Client: What is the target, and where does the nanobody sit on it?

Consultant: It is a SAM domain-containing protein from Strongyloididae. The site spans helices and loops, mixing hydrophobic side chains with charged and polar ones. All structures and binding changes here come from computation, with no laboratory measurement.

Client: The target sequence is: MSRPYKINFHRPMCFWNANEVEAWLKIKKPKLALRYSGIFINNYVTGRVLVDLTEADLAEIGVNNHEERQELLVEIKKGRLTSDLDEMMKLKDI

The starting nanobody, numbered sequentially rather than by an antibody scheme, is: QVQLQESGGGLVQAGGSLRLSCAASGGDISDYSLAWFRQAPGKAREFAAGIPRKGTGTDYEDSVKGRFTISRDNAKNTMYLQMNSLKPEDTAVYYCAAAEVVLRRYLVKKYIYKYWGKGTQVTVSS

How do they meet?

Consultant: Mostly through the binder's CDR3. Its E100 rests on target Y44, V102 on N43, and L103 on D57, E60 and I61. Its R104 makes a backbone hydrogen bond to E60, R105 forms salt bridges with D52 and D57, Y106 touches V49 and hydrogen-bonds to D52, and Y111 lies against R48. From CDR2, binder R53 hydrogen-bonds to the backbone of target N42. Each variant is compared with the parent, the best design so far.

Client: What does R104->Y/Y111->W do?

Consultant: Predicted binding is weaker. The parent's contacts with target E60 and R48 give way to an uncertain pose. The new rings may fit poorly, but neither swap can be singled out.

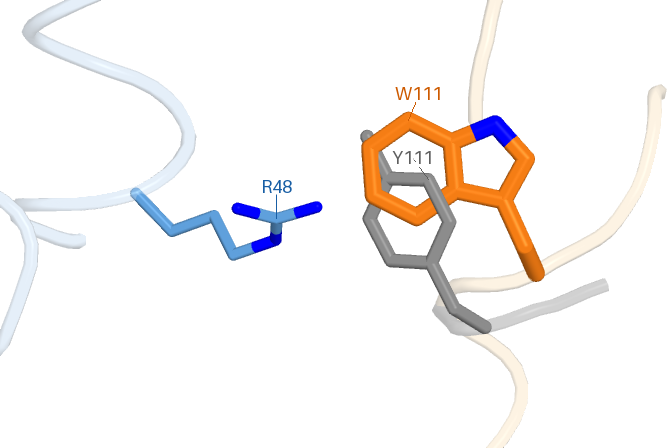
Y111->W near target R48, overlaid on the parent's pose, with the old side chain gray, the new one orange and target residues blue. Here and below, any dashes link polar atoms that lie close in one sampled model; the text counts only contacts that most of the models share.

Client: And E100->M/Y106->H?

Consultant: Computed binding goes down. Histidine offers less hydrophobic surface than tyrosine to target V49, and methionine removes the charge beside Y44. With no reliable placement for the variant, the cause stays open.

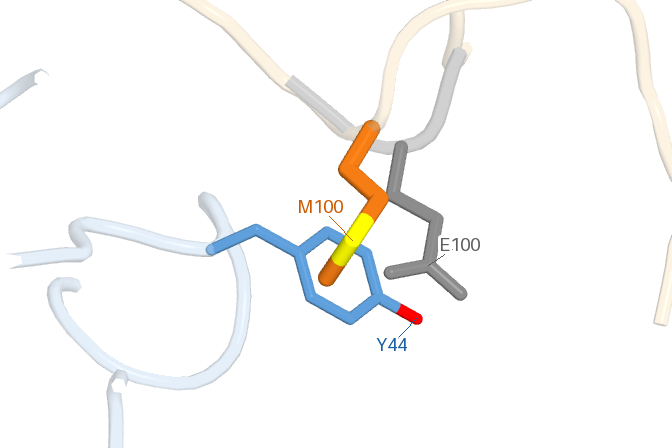
E100->M beside target Y44.

Client: What about V102->H/Y106->K?

Consultant: This gives weaker predicted binding, and the docking is unresolved. Lysine could in principle pair with target D52, but it gives up the ring against V49, while histidine adds bulk by N43. Either might cost something.

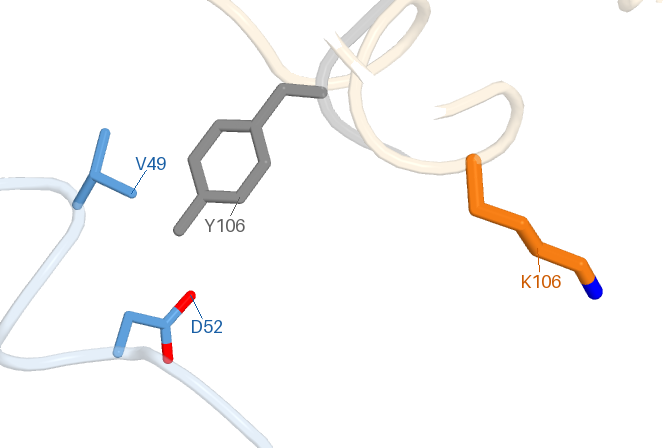
Y106->K with target V49 and D52, overlaid on the parent's pose.

Client: How does L103->H/R104->F fare?

Consultant: Binding is predicted to be weaker, with no dependable pose. Leucine lies against target D57, E60 and I61, where a polar ring may fit badly, though the phenylalanine could contribute too.

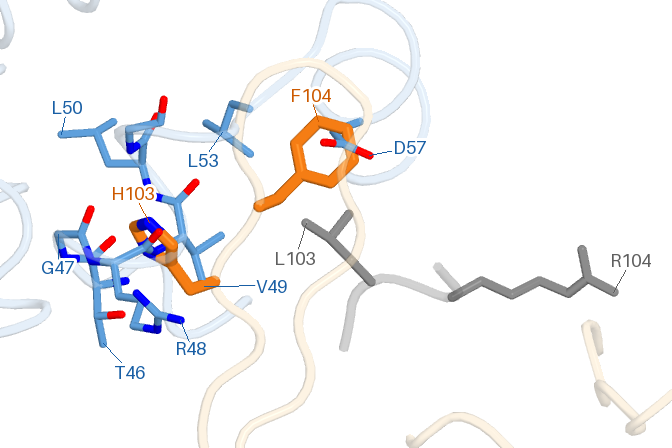
L103->H/R104->F overlaid on the parent's pose, with target residues including V49, L53 and D57.

Client: What happens with E100->P/Y106->F?

Consultant: Predicted binding is stronger, and this becomes the parent. Proline keeps the contact with target Y44. Phenylalanine loses the hydrogen bond to D52 but nestles against V49, D52 and L53, while binder R104 loses its bond to E60. Better hydrophobic contact or a stiffer loop may outweigh those losses; the two swaps share the result.

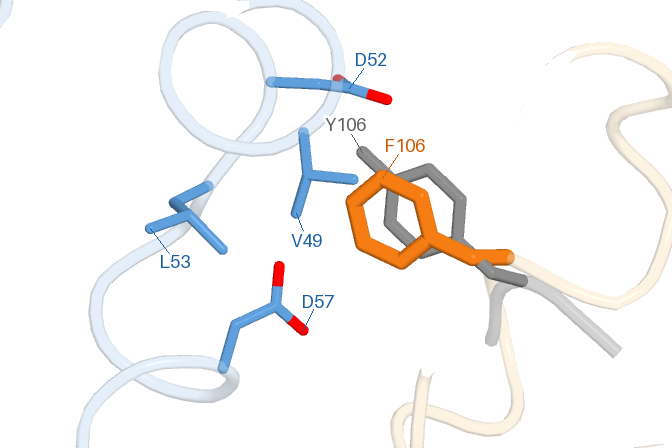
Y106->F among target V49, D52, L53 and D57.

Client: And L34->M/V102->N, in CDR1 and CDR3?

Consultant: Computed binding goes up sharply, so both swaps are kept. Neither side chain at binder position 34 steadily touches the target. Asparagine only brushes target N43, E60 and I61, where valine rested on N43. Binder R104 regains its bond to E60, and R105 loses some packing against D57. These contacts don't explain so large a gain.

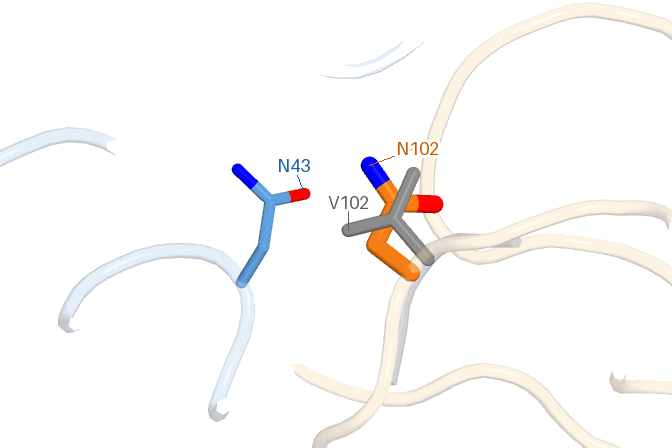
V102->N beside target N43.

Client: What does L103->R do alone?

Consultant: It makes predicted binding much weaker, and the pose becomes uncertain. Arginine might seem suited to target D57 and E60, but leucine also reaches I61. I infer that this spot needs a compact hydrophobic group, despite the surrounding acids.

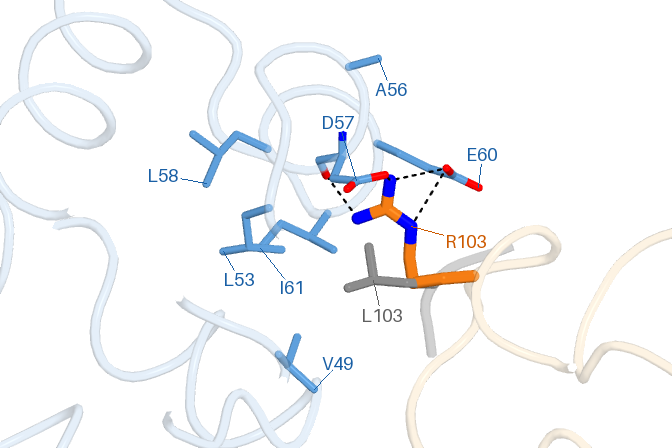
L103->R among target residues including D57, E60 and I61.

Client: What about V101->T/L103->E?

Consultant: Computed binding drops steeply, leaving no trustworthy pose. Threonine adds a hydroxyl where valine lies against target Y44 and V49, and glutamate brings negative charge toward D57 and E60. Both plausibly hurt.

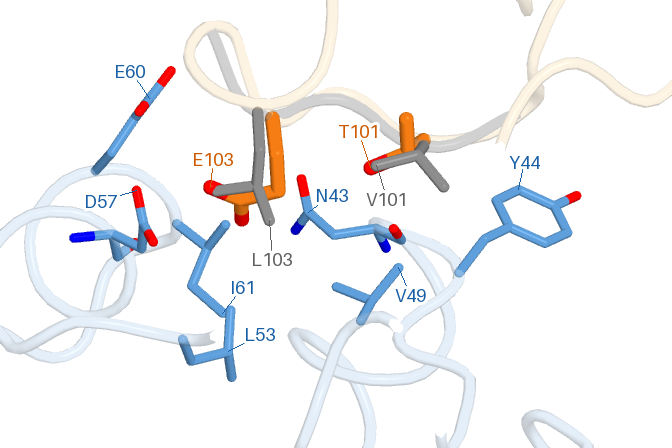
V101->T/L103->E overlaid on the parent's pose, with target residues including Y44, V49, D57 and E60.

Client: And N102->G?

Consultant: Predicted binding is weaker. Glycine still grazes target N43 and E60 but no longer I61. Asparagine therefore seems useful despite its light contacts, perhaps because glycine leaves the loop too flexible.

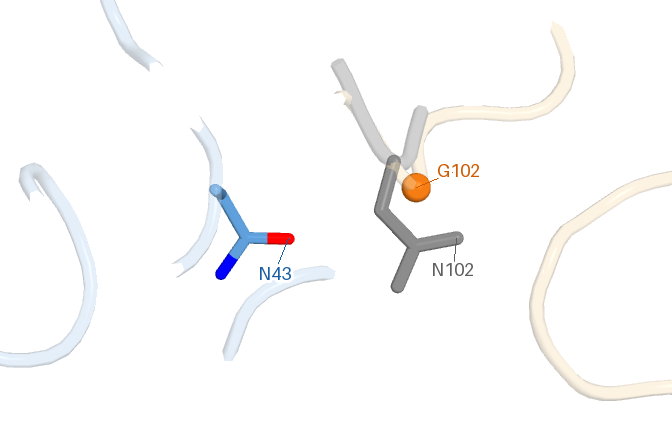
N102->G beside target N43.

Client: How does P100->G/Y111->V turn out?

Consultant: Computed binding goes far down, and the nanobody cannot be placed with confidence. Both swaps remove a ring, one against target Y44 and the other against R48. Lost surface and a looser loop are possible causes.

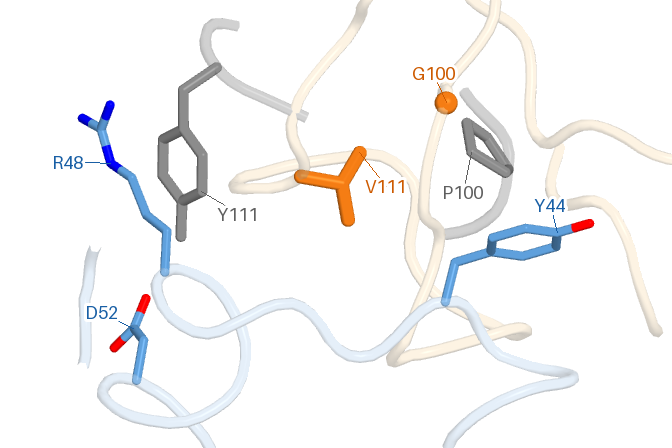
P100->G/Y111->V overlaid on the parent's pose, with target Y44, R48 and D52.

Client: What about P52->L, in the binder's CDR2?

Consultant: Predicted binding is stronger, making this the new parent. Proline has no steady target contact, whereas leucine just reaches target E60. That touch may help, or CDR2 may settle differently; the contacts alone say little.

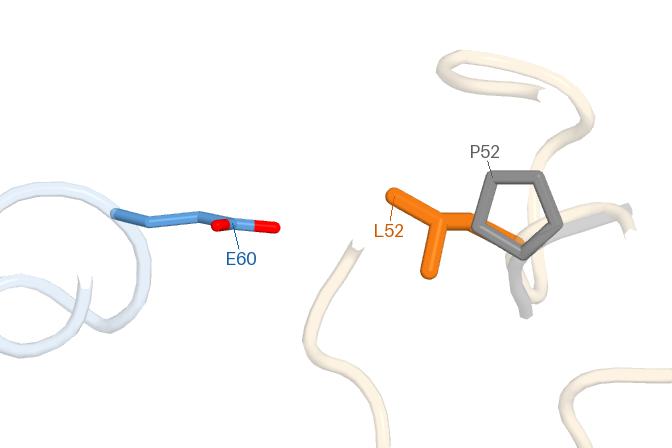
Binder P52->L near target E60.

Client: And P100->Y/R104->Q?

Consultant: Computed binding is essentially unchanged, so the parent stays. Tyrosine rests on target Y44 as proline does, and glutamine keeps the backbone hydrogen bond to E60. That bond evidently doesn't require arginine's charge.

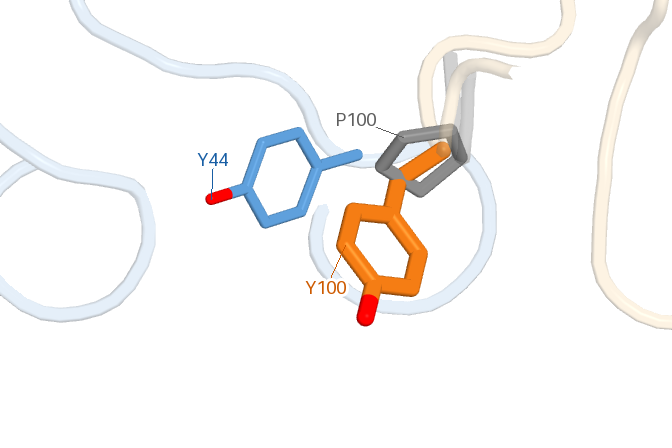
P100->Y beside target Y44.

Client: What comes of R53->L/Y111->F?

Consultant: Binding is predicted to be weaker. The binder's new leucine cannot make arginine's hydrogen bond to the backbone of target N42. Phenylalanine keeps contact with R48 and adds V49, but binder V101 loses V49. The missing hydrogen bond is a plausible cause, though not an isolated one.

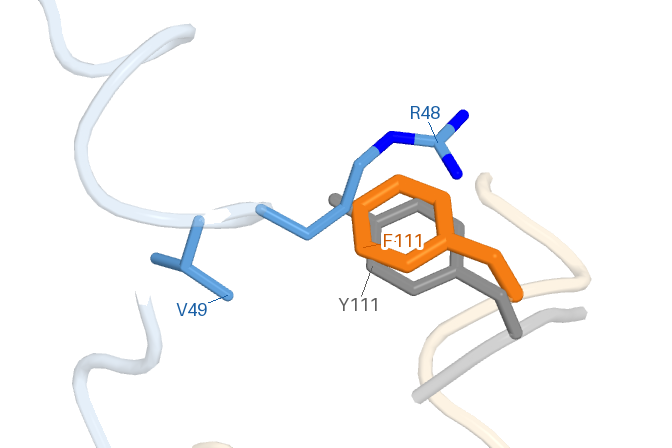
Y111->F with target R48 and V49.

Client: And P100->Q/L103->D?

Consultant: Predicted binding is much weaker, with no settled pose. Aspartate puts a short, charged group where leucine meets target D57, E60 and I61, which probably means repulsion and lost packing. Glutamine's effect by Y44 cannot be separated out.

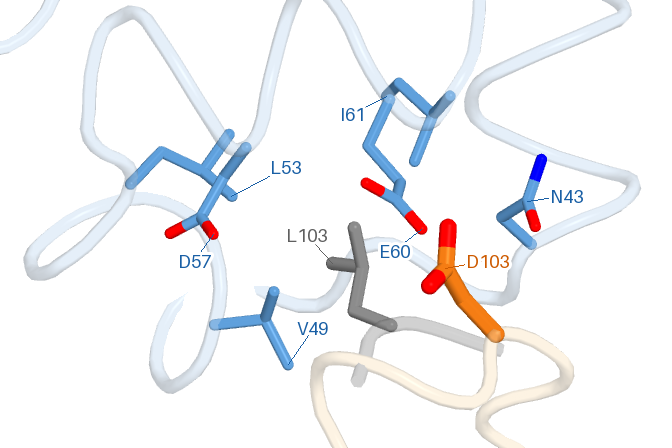
L103->D among target residues including D57, E60 and I61.

Client: What does R53->E/Y111->Q do?

Consultant: Computed binding falls a long way. Glutamate cannot donate a hydrogen bond to the backbone of target N42 and makes no steady contact, while glutamine only skims R48, where tyrosine lay against it. Two footholds seem to erode together.

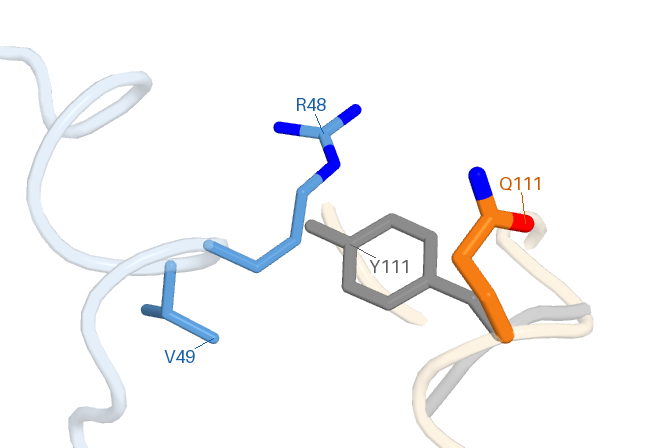
Y111->Q near target R48 and V49.

Client: How about R105->G/Y111->D?

Consultant: Predicted binding holds about level, and the parent stays. Glycine gives up the salt bridges to target D52 and D57 and the hydrogen bond to D52's backbone. Aspartate, however, forms a salt bridge with R48, and binder N102 gains a hydrogen bond and packing with N43. Binder K109 also comes near R48, a like charge. Gains and losses may cancel.

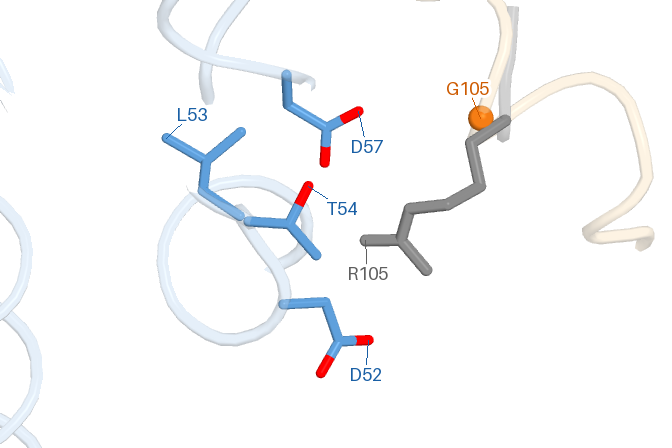
R105->G with target D52, L53, T54 and D57.

Client: And L103->I/K114->E?

Consultant: Computed binding goes up, and both swaps are kept. Isoleucine stays against target D57 and I61 but no longer E60, while glutamate, like lysine, only brushes Y44. The branched hydrophobic side chain may fit better, or the charge reversal may help; the contacts don't decide it.

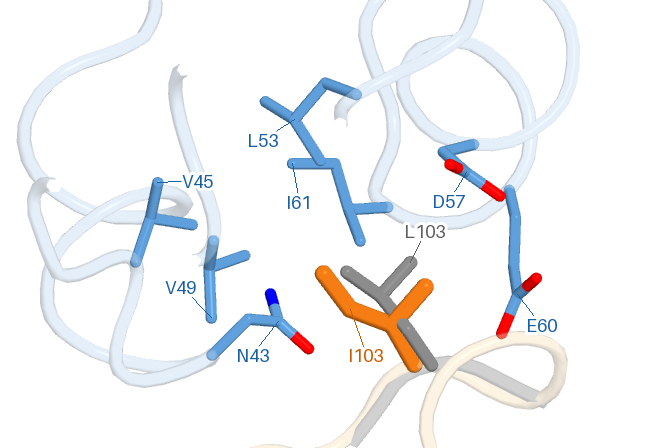
L103->I among target residues including D57, E60 and I61.

Client: Which design is best overall?

Consultant: That one, with far stronger predicted binding than the start and a confidently modelled interface. It carries L34->M/P52->L/E100->P/V102->N/L103->I/Y106->F/K114->E, and its sequence is: QVQLQESGGGLVQAGGSLRLSCAASGGDISDYSMAWFRQAPGKAREFAAGILRKGTGTDYEDSVKGRFTISRDNAKNTMYLQMNSLKPEDTAVYYCAAAPVNIRRFLVKKYIYEYWGKGTQVTVSS

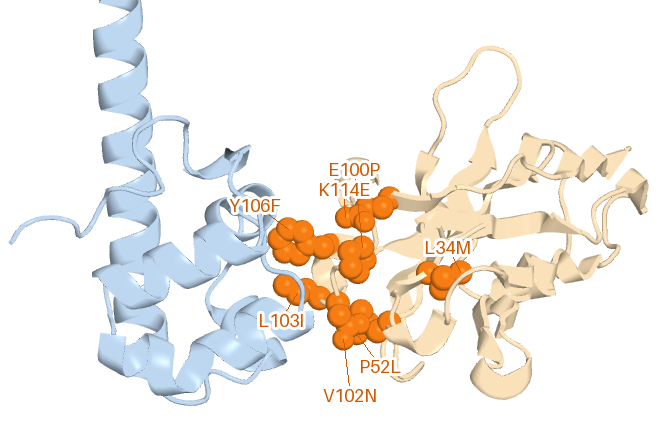
The final complex, with the target pale blue, the binder pale orange and side chains differing from the start as orange spheres.

Client: So what does this target want from a binder?

Consultant: The predictions favor a hydrophobic CDR3 face with polar contacts around it. On the binder, that means isoleucine or leucine at 103 against target D57 and I61, phenylalanine at 106 over V49 and L53, valine at 101 against Y44 and V49, and proline or possibly tyrosine at 100 on Y44.

Around these, they favor binder R53 bonding to the backbone of target N42, and N102, which in the final design pairs backbone to backbone with N43. Binder R105 and K109 meet target D52, with R105 also reaching D57, although its loss is tolerated alongside D111. Target R48 takes tyrosine at binder 111, or aspartate in that same pairing. Arginine or glutamine at 104 keeps the backbone bond to E60.

The clearest things to avoid are charge at binder 103, even a positive one, and glycine at 102. Aromatic rings at 104, histidine or lysine at 106, and replacing R53 also look unfavorable, but that evidence comes only from paired swaps.